The target is a DUF4358 domain-containing protein from Candidatus Faecivivens.

Target sequence: MKKTWLAALTAALLLTSCSGNTTKDVDIDALAEQIVQTVAFDDTLEAIDDSMIPMLYDIDGYTDAVLYKGSGATAEEVALFKMESVSDAETACEGAKAHIQSQIDAYESYMPDEVSRLEDAVVRQDGTYVSIVVSADSDAAQKLLDDSF

Starting minibinder: EEEEEEEENLEEAKKYFEEYKRKAEKILKEGEENEDELDKEELKEKFRELRELLKKFKKKLPGSEEYAKKVRKEEFAIVQELEKMMRRIEER

Co-folded model of the target and the binder:
Amino acid sequence: MKKTWLAALTAALLLTSCSGNTTKDVDIDALAEQIVQTVAFDDTLEAIDDSMIPMLYDIDGYTDAVLYKGSGATAEEVALFKMESVSDAETACEGAKAHIQSQIDAYESYMPDEVSRLEDAVVRQDGTYVSIVVSADSDAAQKLLDDSF
Amino acid sequence: EEEEEEEENLEEAKKYFEEYKRKAEKILKEGEENEDELDKEELKEKFRELRELLKKFKKKLPGSEEYAKKVRKEEFAIVQELEKMMRRIEER
Repeated sequence: MKKTWLAALTAALLLTSCSGNTTKDVDIDALAEQIVQTVAFDDTLEAIDDSMIPMLYDIDGYTDAVLYKGSGATAEEVALFKMESVSDAETACEGAKAHIQSQIDAYESYMPDEVSRLEDAVVRQDGTYVSIVVSADSDAAQKLLDDSF
Repeated sequence: EEEEEEEENLEEAKKYFEEYKRKAEKILKEGEENEDELDKEELKEKFRELRELLKKFKKKLPGSEEYAKKVRKEEFAIVQELEKMMRRIEER
């Protein structure tokens, strides 16, 4: 019990160090591929050129981005953005949350069974990075992102 | 009545989707005819217009699973065609 409490503190410190350090440079192309290959998805996702982002997301000002989307059989996606600053990433993260909410609103009529998947979506900011992962296993996606940031 | 409102919403949704298709086809045609003269920033604005049309469409779409499946396949096919065009432009 007491050693479990100490382990929980150590885990919290590790998570804070991995998540809270905004100076780490992350290869988002490699990370997105890793997410697609190791997190469970019901659809087959394909890489989409980042020139399509204006059609899909209300997120601007990224210096790098990577996007995977499925065939349309699910609402599943992986989108990672690198911003110029933490402040820009805060704005982009709000855009990412709005994107997921817009998808929930649309899918309530369109494909209601997908709403629970969208409600479990991982949307997070890690320093200058913003991540969107809509998958079949949000816990696995969250853990992978924790390990990468 | 609710039935009349739902039928009006479906008709409006269809109008938004047809406009989406028409604008996307126009962009694709311009890409075929004027590839060397396409402005990347202008294309981004046209893509934002397409996004807004799809948002309006989805807000008005009644919960018809069969219609939604058909339309989503068509929407995705258009996204793929636009991406192919953008890749050709960027390769030049």

Nothing here was measured: all structures and effects on binding are a model's predictions.

The first mutant carries E83P in the binder's third helix, where Glu83 lies against the target's Ile48, Asp49 and Met52 and hydrogen-bonds to the Asp49 backbone. With E83P, this binder is predicted to grip the target far worse. No reliable complex emerges, probably because proline distorts the helix and cannot make that bond.

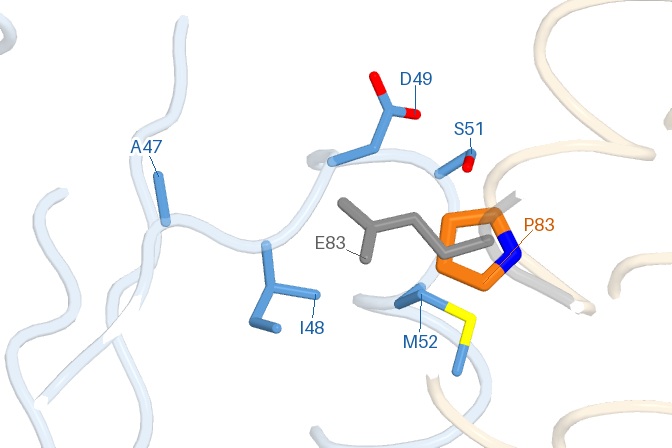
E83P near Ile48, Asp49 and Met52, with the old side chain gray, the new one orange and target residues blue. Only one of the repeated predictions is pictured each time, with dashes for its possible hydrogen bonds; some don't hold up in repeat predictions, and the text doesn't count them.

E75W replaces a third-helix glutamate that has no lasting contact with the target. The substitution reduces predicted affinity. The model cannot place this mutant with confidence, and the contacts offer no explanation.

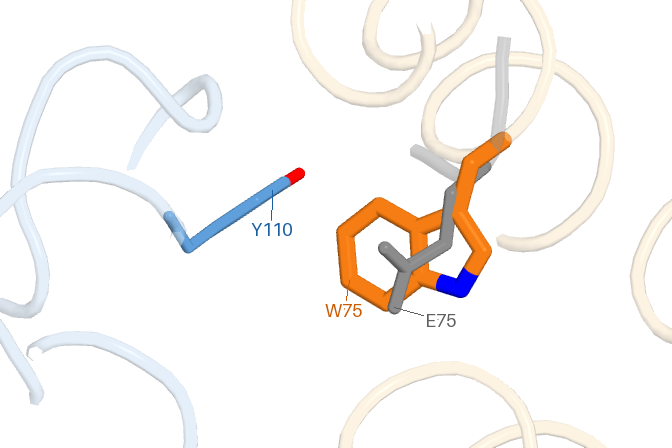
E75W overlaid on the earlier pose, near target Tyr110.

Let's talk about F47L with E83S. Phe47, in the second helix, rests on the target's Met52, Pro54 and Met55, while Glu83 meets its Ile48, Asp49 and Met52. The pair helps modelled binding, so this mutant becomes the parent sequence, on which further substitutions are built and judged. Leu47 keeps the same partners, Ser83 keeps the backbone bond, and the binder's Gln80 gains a hydrogen bond to target Glu46. Smaller side chains may fit more comfortably, though neither can be credited alone.

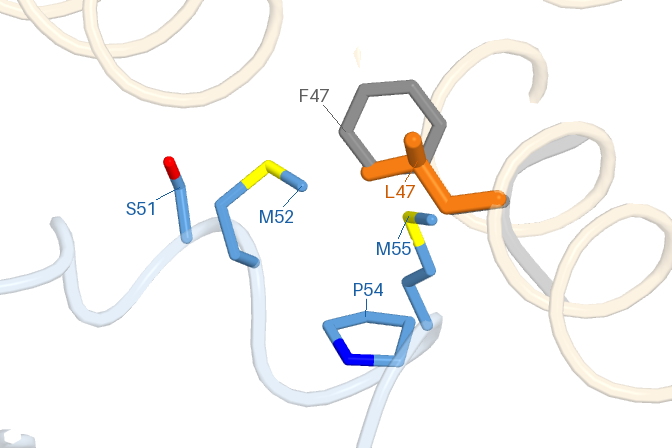
F47L beside target Met52, Pro54 and Met55.

K59N changes a second-helix lysine that grazes target Ser109. Versus the parent sequence, this mutant is probably an equally good binder, and it is not kept. Asn59 finds no stable partner, suggesting that this peripheral position contributes little.

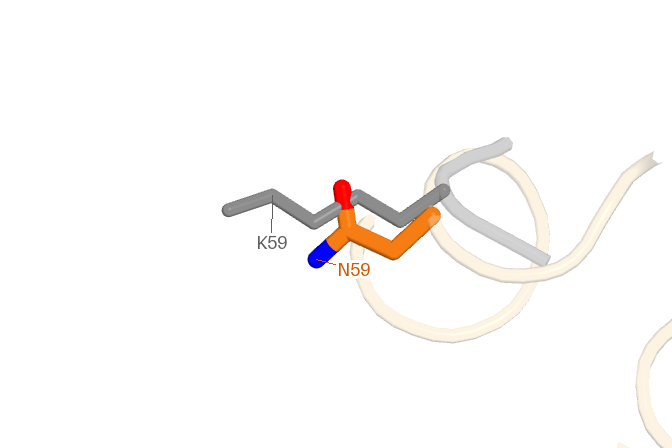
K59N with the old binder overlaid on the new pose and no target residue close enough to draw.

R72G removes a third-helix arginine that hydrogen-bonds to the target's Tyr110 and Gly72 backbone and touches its Met111. According to the structural model, binding is essentially unaffected, and the parent sequence stays. The new glycine only brushes target Gly72, so the arginine's contacts appear dispensable.

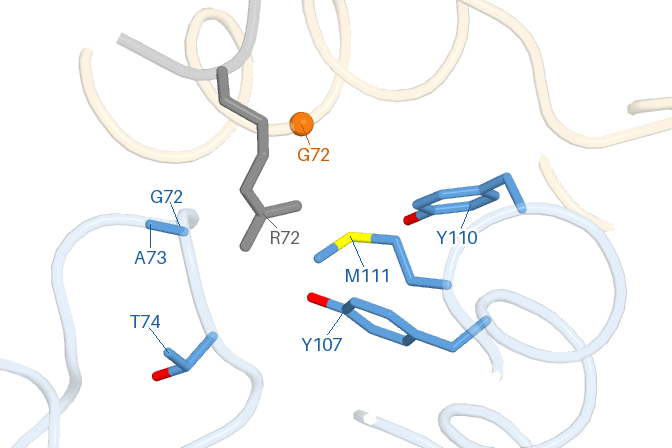
R72G near target Gly72, Tyr110 and Met111.

L47M alters the leucine seated on the target's Met52, Pro54 and Met55. For this mutant, we'd expect binding to be weaker than the parent sequence's. Met47 retains Pro54 and Met55 but loses Met52, so leucine's branched shape may fill this hydrophobic patch better.

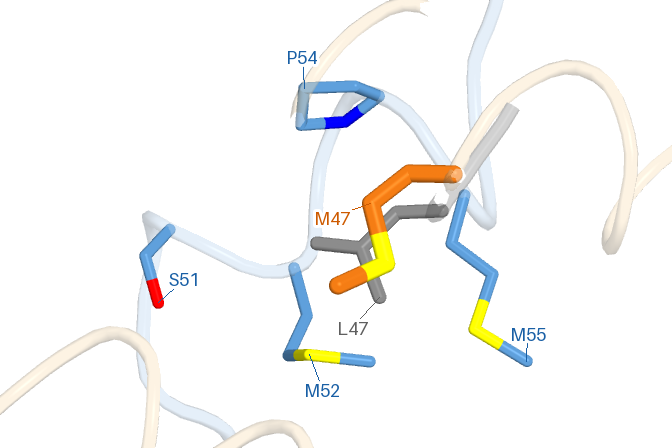
L47M beside target Met52, Pro54 and Met55.

The next mutant combines R51A and M86L. In the second helix, Arg51 hydrogen-bonds to the target backbone at Pro54 and Tyr57 and lies along Met55, Leu56 and Asp58; in the third, Met86 touches target Ser51. With both substitutions, the binder is expected to hold the target less well. Ala51 reaches only Met55, and the binder's Arg48 loses its salt bridge to target Asp60, although Leu86 adds target Met52. The missing arginine bonds are a likely cause, but are not tested separately.

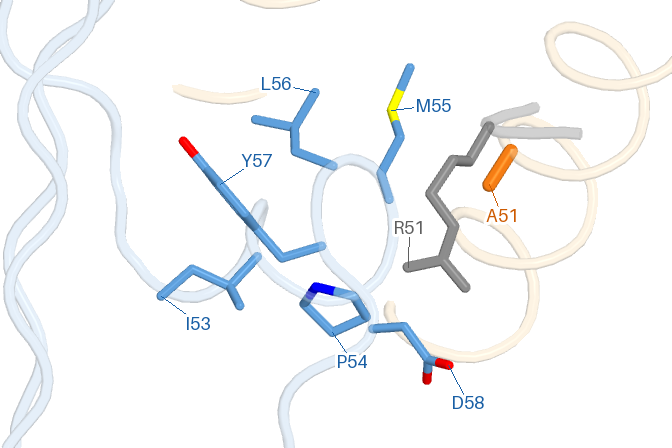
R51A near target Pro54, Met55, Tyr57 and Asp58.

L50A comes with R87E. The binder's Leu50 leans on target Met55, and its Arg87 just reaches target Asp49. Together the substitutions reduce computed affinity. Ala50 scarcely meets Met55, while Glu87 puts a negative charge against Asp49. Lost packing, repulsion or both could be responsible.

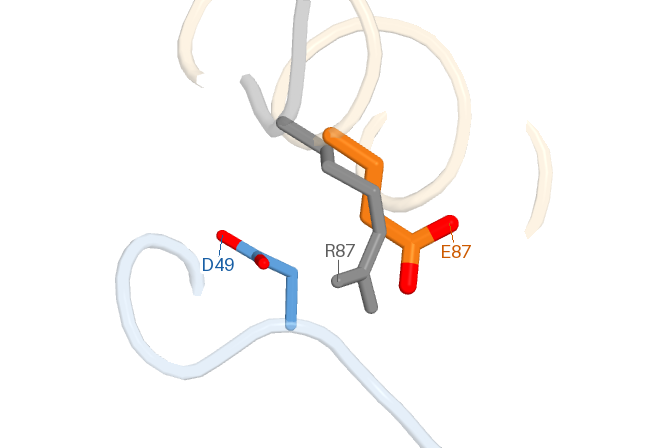
R87E beside target Asp49.

Consider L50R, which replaces the same second-helix leucine next to target Met55. It hurts predicted binding badly, leaving no dependable bound arrangement. A long, charged side chain probably suits this nonpolar contact poorly.

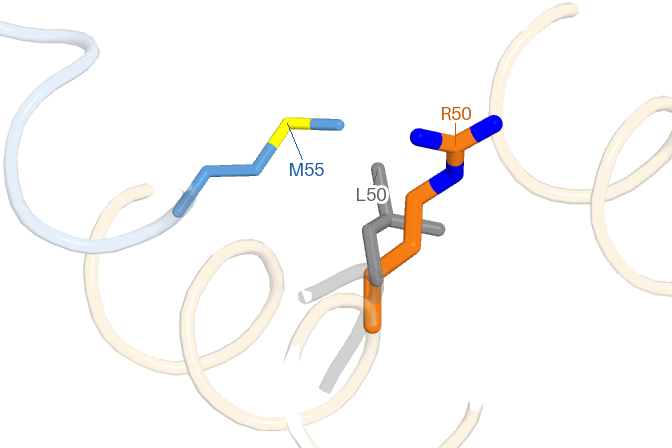
L50R beside target Met55.

L47I and S83V change the leucine on the target's Met52, Pro54 and Met55 and the serine bonded to its Asp49 backbone. Versus the parent sequence, this mutant is probably much the weaker binder. Its placement on the target is uncertain. Both new residues branch near the backbone, which helices disfavor, and valine lacks serine's hydroxyl, so either could be at fault.

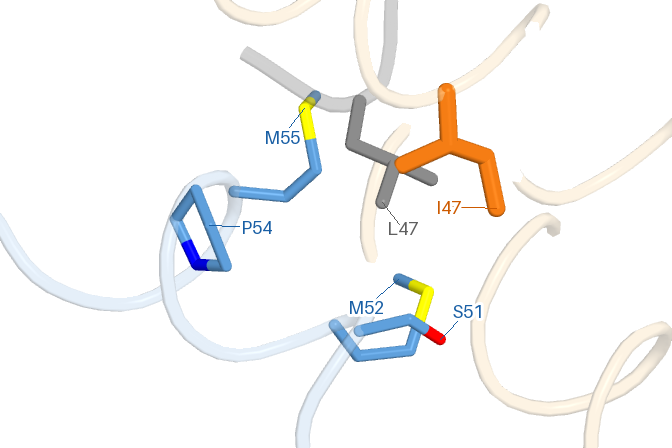
L47I beside target Met52, Pro54 and Met55.

E90K reverses a charge near the end of the third helix, where Glu90 sits close to the target's acidic Asp49 and Asp50. According to the structural model, E90K increases binding, and the mutant becomes the parent sequence. Lys90 forms salt bridges with both aspartates, apparently turning repulsion into attraction. The binder's Lys44 also gains a salt bridge to target Asp60.

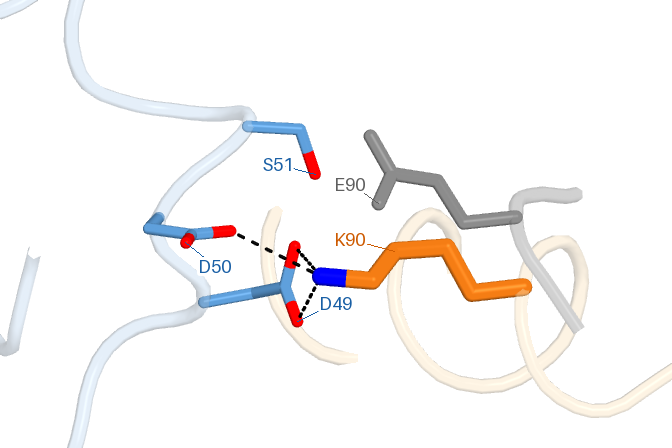
E90K near target Asp49, Asp50 and Ser51.

K69F and M86H both fall in the third helix, where Lys69 touches target Met111 and Met86 covers target Asp49, Ser51 and Met52. We'd expect this mutant to bind far more weakly than the parent sequence. Phe69 shifts to target Tyr110, and His86 keeps only Ser51. A polar ring may be a poor replacement for methionine beside Met52, though Phe69 could share the blame.

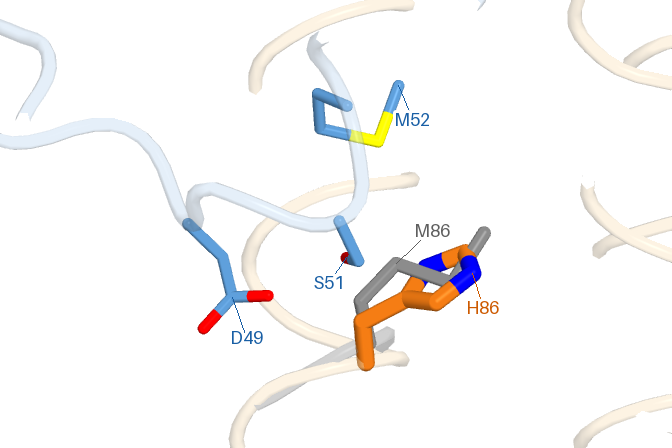
M86H near target Asp49, Ser51 and Met52.

E65K is paired with R72Y. The binder's Glu65 contacts target Tyr110, and its Arg72 lies against target Tyr107 and hydrogen-bonds to Tyr110. With these substitutions, the predicted grip is about the same, and neither is carried forward. Lys65 still touches Tyr110, while Tyr72 retains only Tyr107. This part of the interface again seems tolerant.

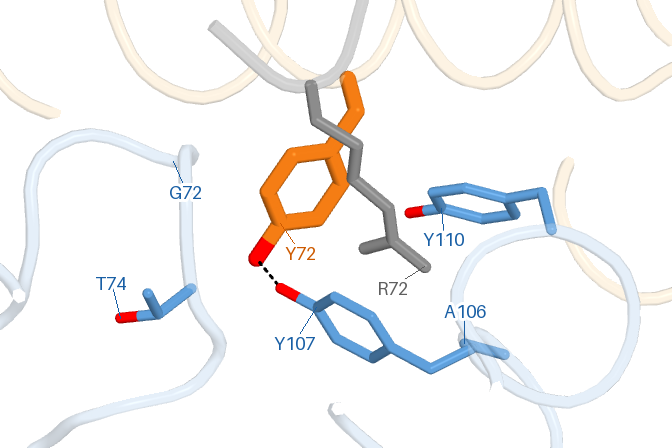
R72Y near target Tyr107 and Tyr110.

R87K exchanges an arginine that skims the target's Ala47, Ile48 and Asp49. The substitution is roughly neutral for predicted affinity, so Arg87 stays. Lys87 settles against Asp49, and keeping a positive charge by this acidic residue may explain the similar result.

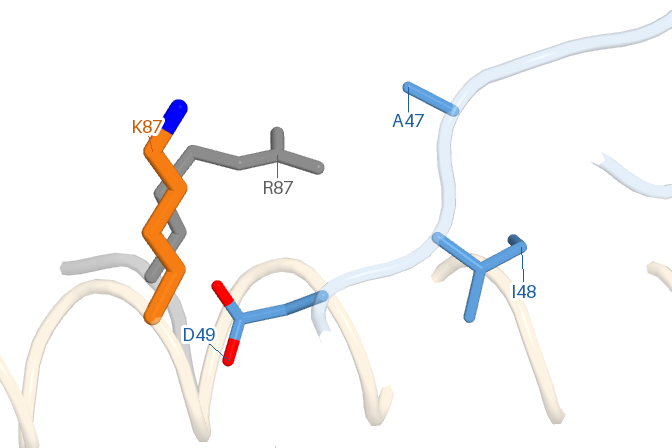
R87K near target Ala47, Ile48 and Asp49.

Let's turn to R72F with V79A. Arg72 contacts the target's Tyr107 and Tyr110, while Val79, midway along the third helix, nestles against its Ile48 and Met55. The pair greatly hurts modelled binding. Phe72 finds target Gly72, Tyr107 and Met111, but Ala79 makes only glancing contact with Met52 and Met55. Since position 72 accepts glycine and tyrosine in other mutants, losing valine's hydrophobic bulk is the likelier cause.

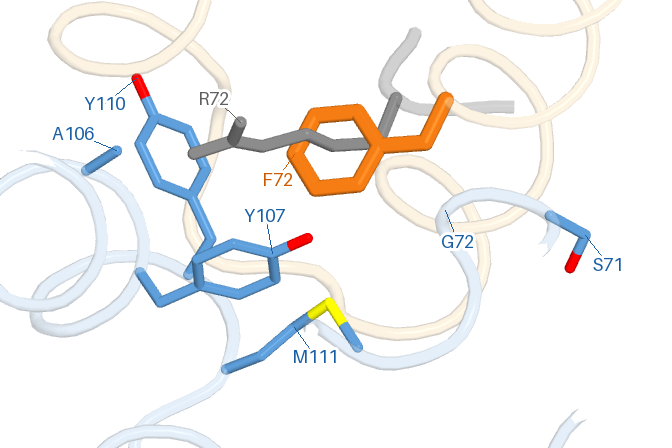
R72F near target Gly72, Tyr107 and Met111.

K90H replaces the lysine paired with target Asp49 and Asp50. Here we'd expect weaker binding than the parent sequence's. His90 has only faint contact with target Asp49 and Ser51, and both salt bridges disappear, presumably because histidine is shorter and mostly uncharged.

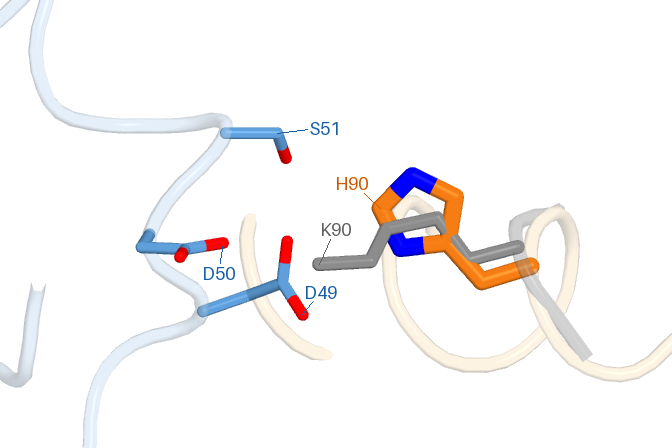
K90H near target Asp49, Asp50 and Ser51.

F76A removes a third-helix ring that lies across the target's Lys69, Gly70, Ser71 and Gly72. According to the model, it increases binding, and this mutant becomes the parent sequence. Ala76 touches just Ser71, but the binder's Arg72 regains target Met111 and its bond to the Gly72 backbone, and Arg87 closes on target Asp49. The smaller residue may let the helix sit better against the target's loop.

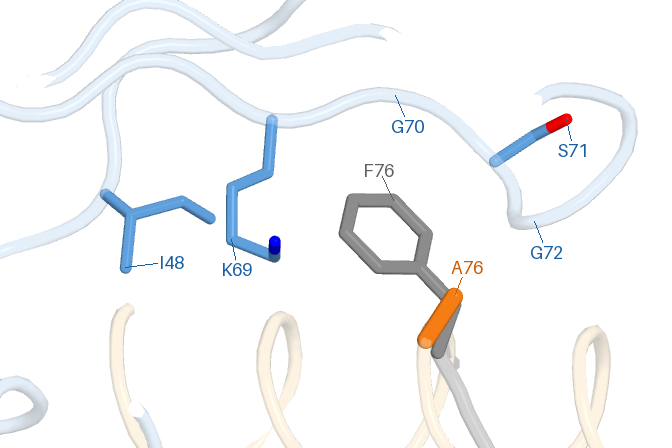
F76A near target Lys69, Gly70, Ser71 and Gly72.

R72N is combined with V79E. Arg72 now bonds to the target backbone at Gly72 and Thr74 and touches Tyr107 and Met111, while Val79 sits among target Ile48, Met55 and Leu56. With both substitutions, the binder is predicted to grip far worse. Asn72 keeps only Gly72, Glu79 keeps only Met55, and the binder's Arg51 loses its salt bridge to target Asp58. Placing a charge in valine's hydrophobic site is probably the main cost, although V79E is not tested alone.

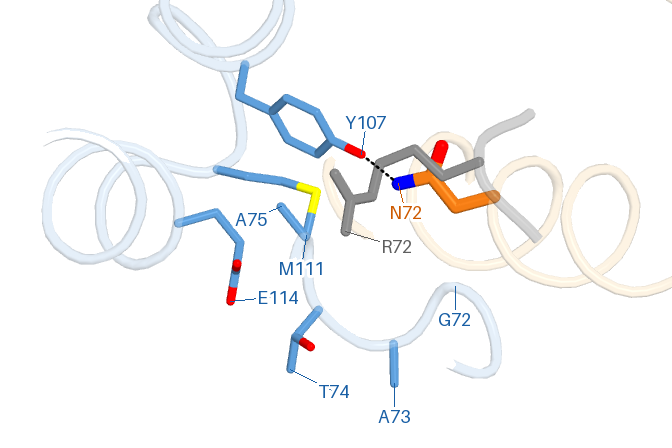
R72N near target Gly72, Thr74, Tyr107 and Met111.

The best design overall carries F47L, F76A, E83S and E90K. It has a confidently modelled interface and is predicted to bind far better than the starting minibinder.

Final sequence: EEEEEEEENLEEAKKYFEEYKRKAEKILKEGEENEDELDKEELKEKLRELRELLKKFKKKLPGSEEYAKKVRKEEAAIVQELSKMMRRIKER

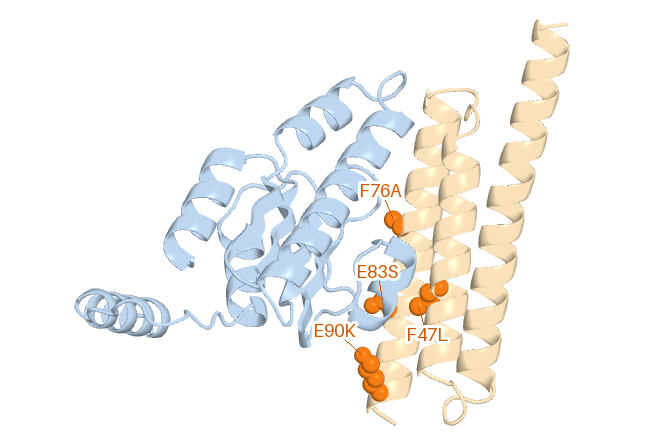
The final complex, with the target pale blue, the binder pale orange and side chains that differ from the start as orange spheres.

The predictions favor a binder that surrounds the target's Met52 and Met55 with hydrophobic side chains, here Leu47, Leu50, Val79, Leu82 and Met86. Around that core, they favor Arg51 reaching the target's backbone and Asp58, Ser83 bonding to its Asp49 backbone, and a positive Lys90 facing its Asp49 and Asp50. At binder position 76, alanine does better than phenylalanine despite touching less, while positions 59 and 72 appear tolerant.

The predictions argue against proline at binder position 83, arginine at 50, methionine at 47, tryptophan at 75 and an acid at 90. Less certainly, because the evidence comes from paired substitutions, they also discourage shrinking Leu50, Arg51 or Val79, placing an acid at 79 or 87, putting histidine at 86, and branching near the backbone at 47 and 83.